Mutating a minibinder against a TPP-binding domain protein

The binder covered a largely helical surface, bordered by loops and a short stretch of strand, on a thiamine pyrophosphate enzyme TPP-binding domain-containing protein from Actinomycetes. The target sequence may represent only one domain of that protein. All structures and outcomes here were computed, and none was tested at the bench.

Target sequence: MRYEDAFRALLDAHADAAVVATCGHISRDLFGFDDRGGNLYLVGSMGMAGPVALGVSIQLPSTTVIAIDGDGSAAMNLSGAASVAGSGNRILHVVLDNGQHGSTGGQRVSPSGDLAAVARGLGYRTVLDITTEDGLAGIAGIARFPAFARIRVAPRSGPIGPRVSLAPRELRDRFAAHLRSDGHEMRGEGR

Starting binder, 65 residues: MSREEQLLAVLKNIIQFLKQQKKDGDDDDDDGENIKDVVEVIIDLGVLKDDPELKKEAKKLVKKF

Computed backbone of the complex, before any changes:
């Protein structure tokens, strides 16, 4: 399945979620697919989507926070994933796995096919291992958080999405304003 | 563990990981990195407002980076 199929499934199922996307190609692809005030595109550092999403979820406990990683960026910070798994917070941690990456920086934990098994061992309450388009329907049914979803995607065959045109400070301010204005920072958060 | 303690642990993890990446990569792209800005939003979203010592400690960690 394609990256766009995964994005559509995530955003349709969790329309009110705050989204934290890892830097690079994934952020550019999401930006081109469906840019929203609730999307935060990280710049400069791999492995930060999970920890940043955890920080947001601590402040906004009733809001679903989606962290979107690639298999390489997730592997760079498994201690961050362990923190997400142990948090009890409303986080959906997504790994878009294209089957190409073994490791980044020589710190692989497992082949990319084992990330779901690693997530179960770390203690995520829900673990989805999605290999087909039909499996994407499981994203809407997640009842227990923190959740982990490995989504197998085909390697990108077309161009990468456009460069994120917003400056880092604009992204920060927009994200914060979206979260405050929609009641996300309070209990009783609306849909 | 309290939400305040969780947040401080998260900030420490972020800062430590960024220090490791900075050691390995180019040392000079502070205009392109938004993690510090995002961490400041996280700190200011509110749970630490009722614990000024933890808020001060959190801000100090971010400044050291």
């Amino acid at each position: 399945m394609r990256y766009e199929d995964a994005f559509r499934a995530l955003l349709d199922a969790h329309a009110d979620a705050a989204v934290v996307a890892t830097c690079g190609h994934i952020s550019r692809d999401l930006f081109g697919f469906d840019d929203r005030g609730g999307n935060l595109y990280l710049v400069g550092s791999m492995g930060m989507a999970g920890p940043v999403a955890l920080g947001v979820s601590i402040q906004l406990p009733s809001t679903t926070v989606i962290a979107i990683d690639g298999d390489g960026s997730a592997a760079m910070n498994l201690s961050g994933a362990a923190s997400v798994a142990g948090s009890g917070n409303r986080i959906l941690h997504v790994v878009l796995d294209n089957g190409q990456h073994g490791s980044t920086g020589g710190q692989r934990v497992s082949p990319s096919g084992d990330l779901a098994a690693v997530a179960r061992g770390l203690g995520y309450r829900t673990v989805l291992d999605i290999t087909t388009e039909d499996g994407l329907a499981g994203i809407a049914g997640i009842a227990r958080f923190p959740a982990f979803a490995r989504i197998r995607v085909a390697p990108r065959s077309g161009p990468i999405g456009p460069r994120v045109s917003l400056a880092p400070r604009e992204l920060r301010d927009r994200f914060a304003a979206h979260l405050r204005s929609d009641g996300h920072e309070m209990r009783g958060e609306g849909r | 563990m309290s939400r305040e303690e969780q947040l401080l642990a998260v900030l420490k993890n972020i800062i430590q990981f960024l220090k490791q990446q900075k050691k390995d990569g180019d040392d000079d792209d502070d205009d392109g990195e938004n993690i510090k800005d995002v961490v400041e939003v996280i700190i200011d979203l509110g749970v630490l407002k009722d614990d000024p010592e933890l808020k001060k400690e959190a801000k100090k960690l971010v400044k050291k980076f």

At the start, the binder's first helix lay along target M48, P51, L54 and I58. Its second helix reached from target L40, L42 and V43 across to R172 and A176, and the loop after it met target Q59. Mutations always refer to the binder, and each variant was made from the best design so far and compared with it.

1. D31→S left predicted binding about the same. The aspartate, in the second helix, had made no steady contact with the target, whereas the serine rested against target G44. Glycine offers little surface to bury, which may be why the added contact counted for so little. The starting design was kept.

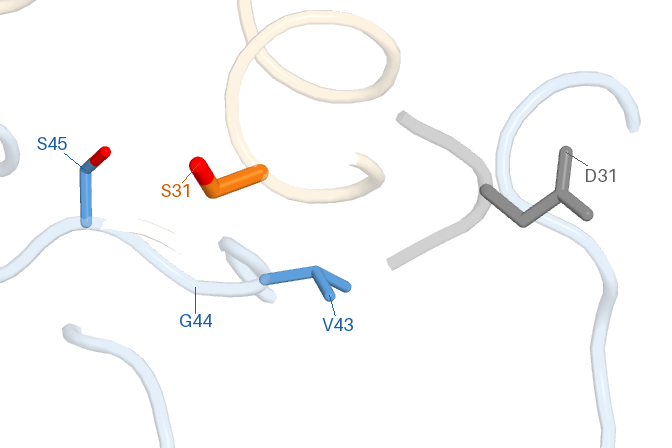
D31→S beside target V43, G44 and S45, with the old binder superposed on the new pose and, as in the other close-ups, the old side chain gray, the new one orange and target residues blue. Dashes in these pictures mark polar contacts in a single prediction; only those that persist from model to model count as bonds in the text.

2. N34→K + V41→W underperformed in silico and was dropped. In the second helix, N34 had hydrogen-bonded to the backbone of target Y41 and V43 while lying against L42, V43 and P168, and binder V41 had touched target R172 and A176. The variant could not be placed reliably, so its new contacts were unknown. A charge in a mostly nonpolar patch or a bulky indole in a valine's space could each have been responsible.

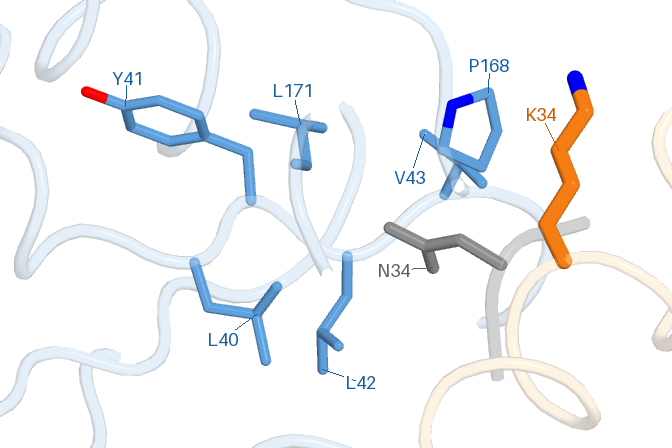
N34→K with target L40, Y41, L42, V43, P168 and L171.

3. N34→F was predicted to improve binding. The phenylalanine gave up the asparagine's hydrogen bonds, kept its contacts with target L42, V43 and P168, and extended to L171. Covering these nonpolar side chains with an aromatic ring was apparently worth more than the polar bonds. Elsewhere, binder R3 bonded to the backbone of target I58, binder D31 met target G44, and the backbone of binder L45 bonded to target Q59. This became the best design so far.

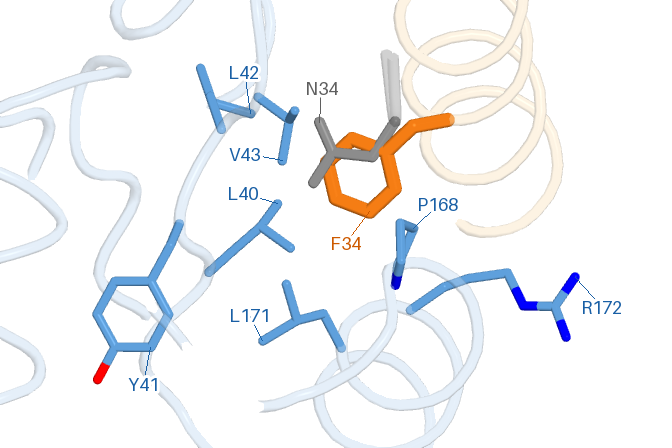
N34→F among target L40, Y41, L42, V43, P168, L171 and R172.

4. D31→T + V41→G was expected to be a weaker binder and was set aside. Threonine touched target G44 just as the aspartate had. Glycine, however, lost the valine's contact with target A176 and only grazed R172. Binder L45 now met A176, but the backbone bonds from binder I43 and L45 to target Q59 disappeared. Glycine both removes nonpolar surface and tends to destabilize helices, making it the likelier cause, although it was not tested alone.

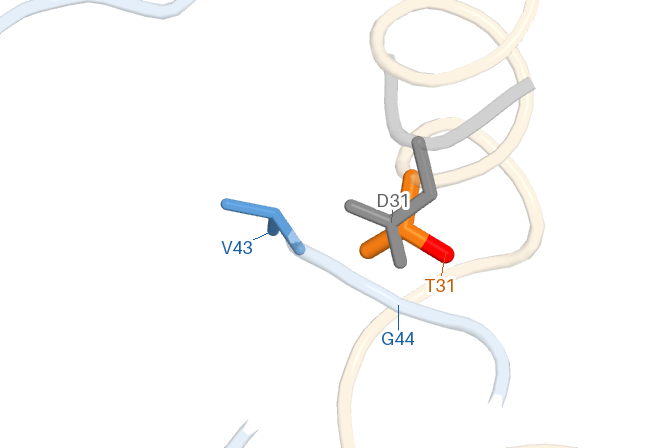
D31→T next to target V43 and G44.

5. Q21→A + I42→S was predicted to bind far worse and was discarded. Q21, in the first helix, had hydrogen-bonded to the backbone of target M46. I42, in the second, had lain against target G55 and V56, with its own backbone bonded to Q59. No trustworthy arrangement emerged for the variant. Alanine cannot make the glutamine's side-chain bond, and serine is a small, polar substitute for isoleucine, so either loss may have mattered.

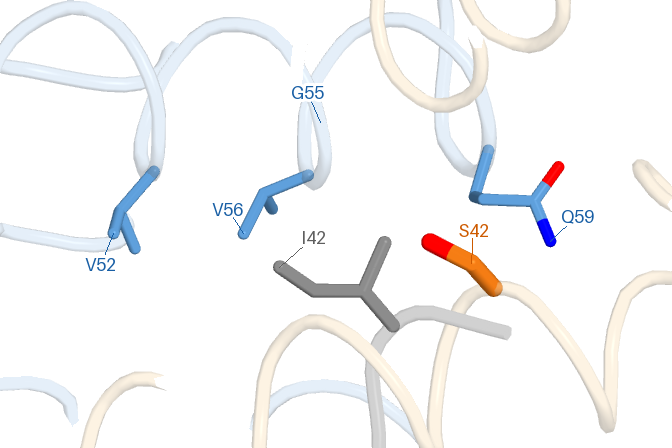
I42→S with target V52, G55, V56 and Q59, the variant superposed on the earlier design's pose.

6. V10→S + D31→W was predicted to impair binding and was not kept. In the first helix, S10 retained the valine's contact with target L54 and added a hydrogen bond to the backbone of P51. W31 spread over target V43 as well as G44. Despite these additions, binder Q21 lost its bond to target M46, and binder I43 its backbone bond to target Q59. One possible reading was that a hydroxyl suited the nonpolar surroundings of position 10 poorly, but the tryptophan could also have been at fault.

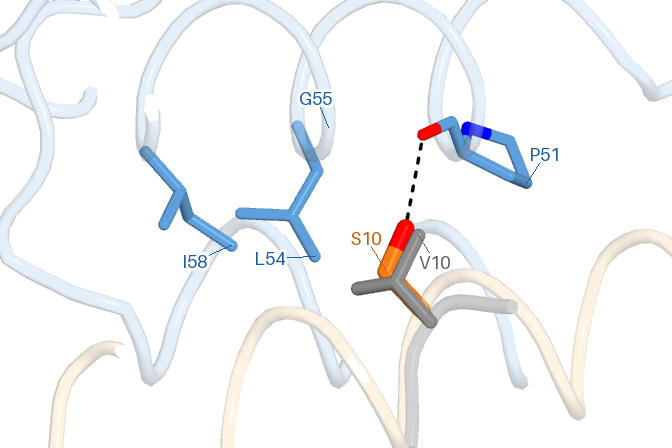
V10→S facing target P51, L54, G55 and I58.

7. D28→T + V38→I outperformed the best design so far in silico. Position 28, in the loop between the helices, made no steady target contact with either side chain. In the second helix, I38 kept the valine's contact with target L40 and also reached R172. Binder L18 gained contact with target M48, and binder L45 with target L60. The isoleucine's extra carbon plausibly filled spare room, though removing a charge from the acidic loop may also have helped. Both mutations were carried forward.

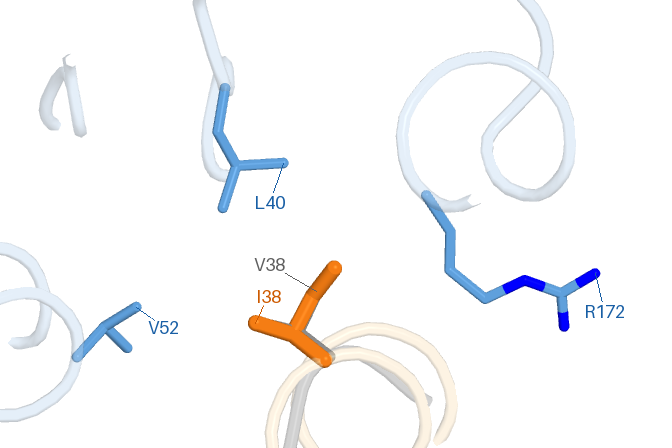
V38→I with target L40, V52 and R172.

8. Q6→K + Q21→F + F34→I fell far short of the best design so far in silico and was abandoned. Binder Q6 had touched target I58, binder Q21 had by then been hydrogen-bonding to target S45, and F34 had covered target L40, L42, V43, P168 and L171. The variant's position on the target was too uncertain to interpret. Isoleucine probably could not span the ring's patch, and phenylalanine could not replace the glutamine's bond, but the effects were not separable.

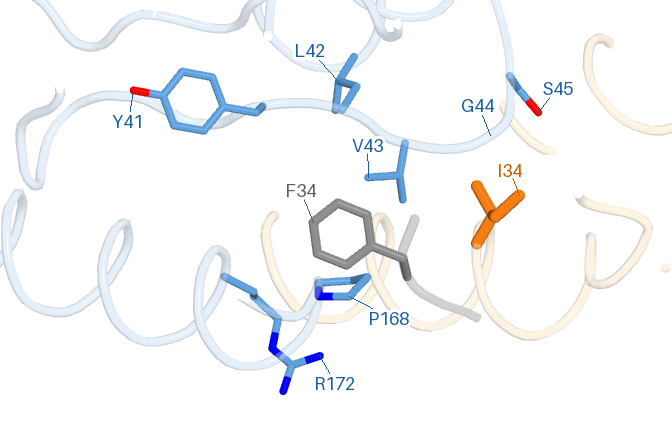
F34→I near target Y41, L42, V43, G44, S45, P168 and R172.

9. Q6→R + N13→E + D26→N was expected to be a stronger binder. In the first helix, R6 preserved the contact with target I58 and added a hydrogen bond to N89, a natural pairing for a long side chain with a nonpolar stem and polar tip. E13 hydrogen-bonded to target S83, which the shorter asparagine had only brushed. In the loop, N26 came just within reach of target S45, while binder D27 met target G44 and bonded to the S45 backbone. Binder R3 lost contact with target P61, and F34 with target L42. The new polar bonds offered a reasonable explanation for the net gain, and the three mutations were kept as a set.

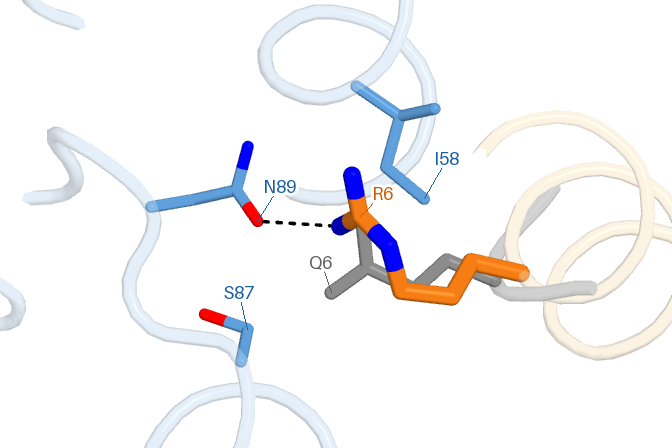
Q6→R with target I58, S87 and N89.

10. I38→M + V41→I + I42→V was predicted to impair binding severely and was rejected. The binder shifted on the target. M38 touched target V52 instead of L40 and R172, while I41 met target L40 and R172 but left A176. V42 kept the backbone bond to target Q59 but no longer reached G55 and V56. In the first helix, V10 lost target P51 and I58, and I14 lost target V52. All three replacements were hydrophobic, which suggested that this face of the second helix depended on shape as well as nonpolar character.

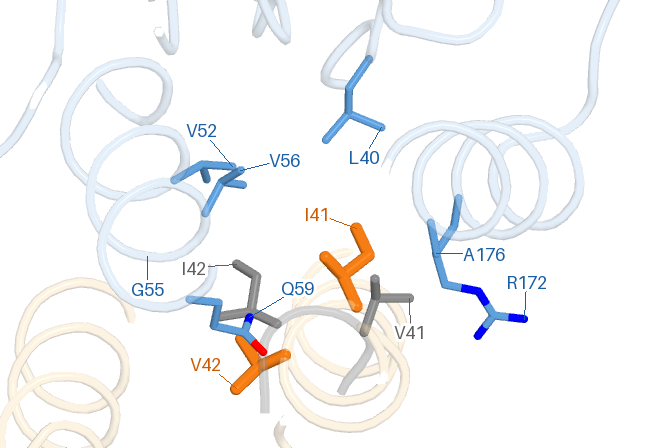
V41→I and I42→V with target L40, V52, G55, V56, Q59, R172 and A176.

11. L18→H + D30→E was predicted to bind better. H18, in the first helix, made only glancing contact with target M48, where the leucine had rested. Position 30, in the second helix, had no steady target contact before or after. Binder F34 regained target L42, but Q21 lost its bond to target S45, D27 its contact with target G44, and D31 its contact with target V43. These changes did not explain the gain, although glutamate generally favors helices more than aspartate does. Both mutations joined the best design so far.

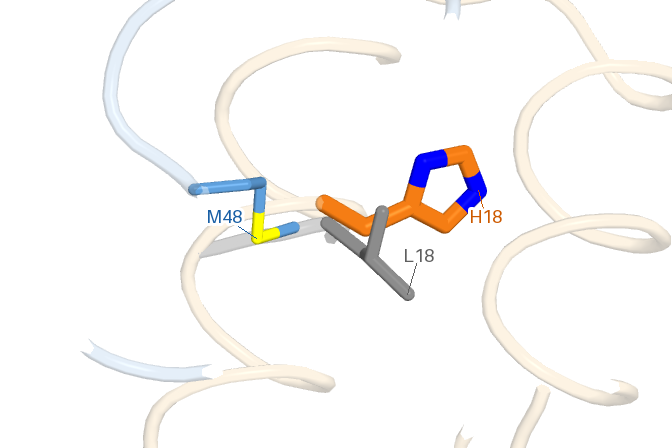
L18→H beside target M48.

12. With L48→F, predicted binding was far worse, and the leucine stayed. Binder L48, in the loop after the second helix, had lain against target Q59 and hydrogen-bonded to it through the backbone. No dependable binding mode was found with phenylalanine. Since this was the only mutation, the inference was that a larger, rigid ring disturbed the loop's fit around Q59 or the binder's own fold.

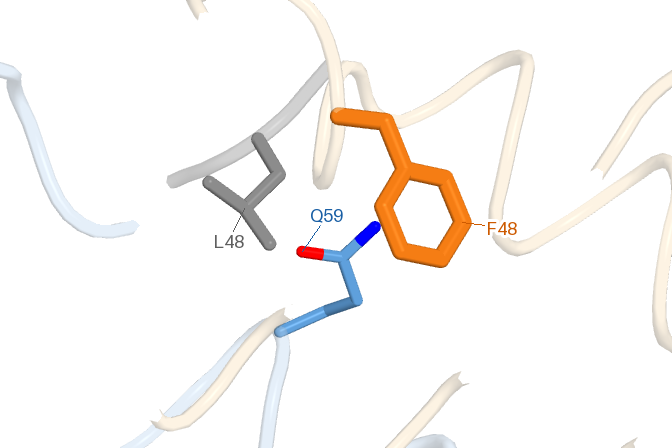
L48→F beside target Q59, the variant superposed on the earlier design's pose.

13. I35→L + I38→F made no real difference in silico and was not adopted. In the second helix, I35 had only skimmed target L42 and M48, whereas L35 settled against target S45 and M48. F38 touched the same target residues as the isoleucine, L40 and R172, so its bulk found no new partner. Binder F17 traded target M46 for M76, while Q21 lost target S45 and D31 lost target G44. Either both mutations were neutral or their effects cancelled.

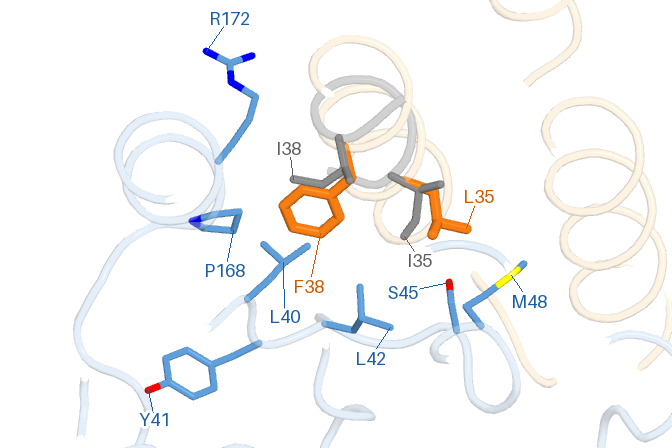
I35→L and I38→F with target L40, Y41, L42, S45, M48, P168 and R172.

14. I14→T + I42→V was expected to be a much weaker binder and went no further. I14 had anchored the first helix against target M48, P51 and V52, and I42 the second against target G55 and V56. The modelled complex was too uncertain to yield new contacts. Both mutations removed nonpolar bulk, and threonine added a hydroxyl facing hydrophobic residues. Shortening I42 had also accompanied large losses in variants 5 and 10, though always alongside other mutations.

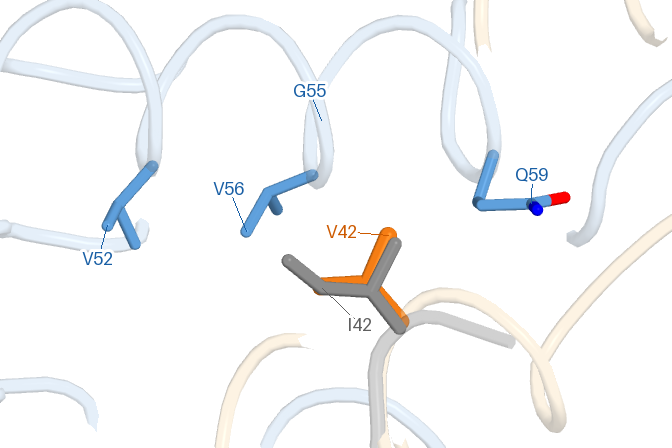
I42→V with target V52, G55, V56 and Q59.

15. D44→E underperformed in silico, so the aspartate was retained. Both acids, late in the second helix, made only marginal contact with target R180, and the longer one formed no salt bridge to it. Meanwhile, binder K49 lost its salt bridge to target E185. That indirect loss may have accounted for the result.

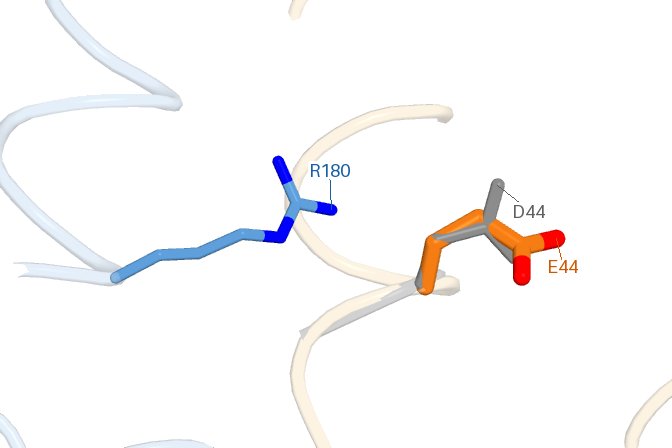
D44→E near target R180.

16. I35→L on its own was predicted to improve binding and was carried forward. As in variant 13, the leucine lay against target S45 and M48, replacing the isoleucine's faint contacts with target L42 and M48. Binder F17, Q21 and D31 again lost contact with target M46, S45 and G44, respectively. Leucine branches farther from the backbone, which presumably gave it a better fit here and also suited the helix. The comparison suggested that F38 had offset this benefit in variant 13.

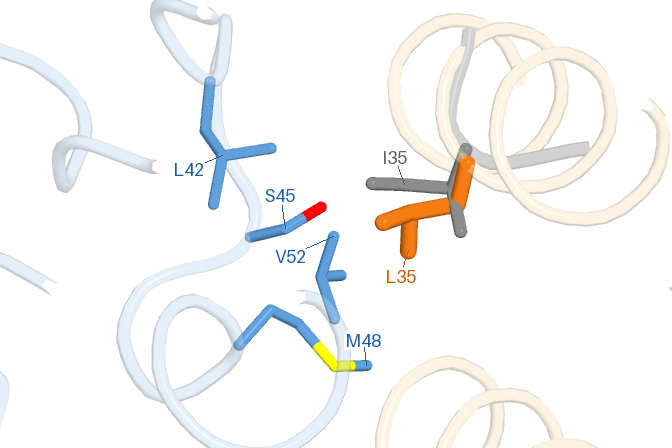
I35→L with target L42, S45, M48 and V52.

17. K49→Y was predicted to bind worse and was dropped. The lysine, in the loop after the second helix, had formed salt bridges with target E185 and E189, whereas the uncharged tyrosine found no steady partner. Binder L45 also lost its backbone bond to target Q59, and binder L48 no longer lay against that residue. The positive charge thus appeared both to match the target's glutamates and to help hold the loop in place.

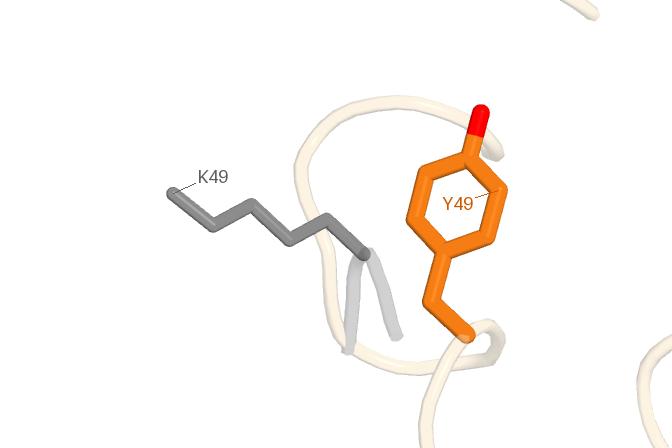
K49→Y, with the old binder superposed on the new pose and no target residue close enough to be drawn.

Variant 16 was the best design overall, carrying Q6→R + N13→E + L18→H + D26→N + D28→T + D30→E + N34→F + I35→L + V38→I. It was predicted to bind far better than the starting design, and its interface was modelled with confidence.

Final binder: MSREERLLAVLKEIIQFHKQQKKDGNDTDEDGEFLKDIVEVIIDLGVLKDDPELKKEAKKLVKKF

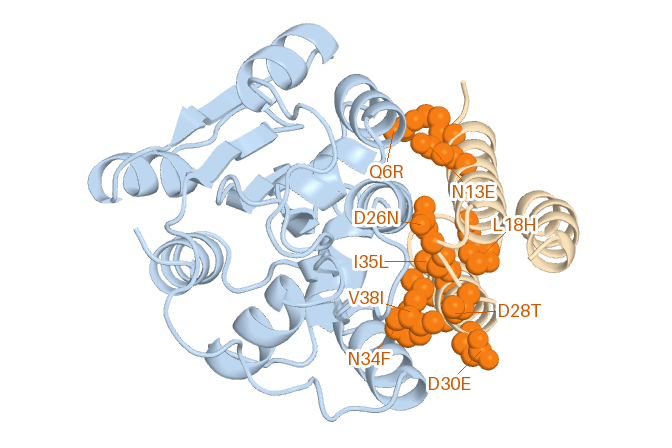
The whole final complex, with the target pale blue, the binder pale orange and the side chains that differ from the start as orange spheres.

For this target, the predictions favored a closely fitted nonpolar core. Single mutations supported an aromatic ring at binder position 34, over target L40, L42, V43, P168 and L171, and leucine at position 35, against target S45 and M48. On the less direct evidence of combined mutations, they favored the branched hydrophobic residues V10, I14, I38, V41 and I42 in the binder. Binder F17, never varied, also covered target G47, M48 and N77.

Around that core, the favored design matched polar groups: binder R6 with target S87 and N89, E13 with target S83, D27 with target S45, D37 with target R172, and K49 with target E185 and E189. Of these, only K49 was tested alone. Target Q59 was held by backbone hydrogen bonds from binder I42, I43, L45, V47 and L48.

The predictions argued against phenylalanine at binder position 48, glutamate at 44 and trading the charge at 49 for tyrosine. More tentatively, they disfavored smaller or polar side chains at 10, 14 and 42, any of the tested replacements for V41, and extra bulk at 38.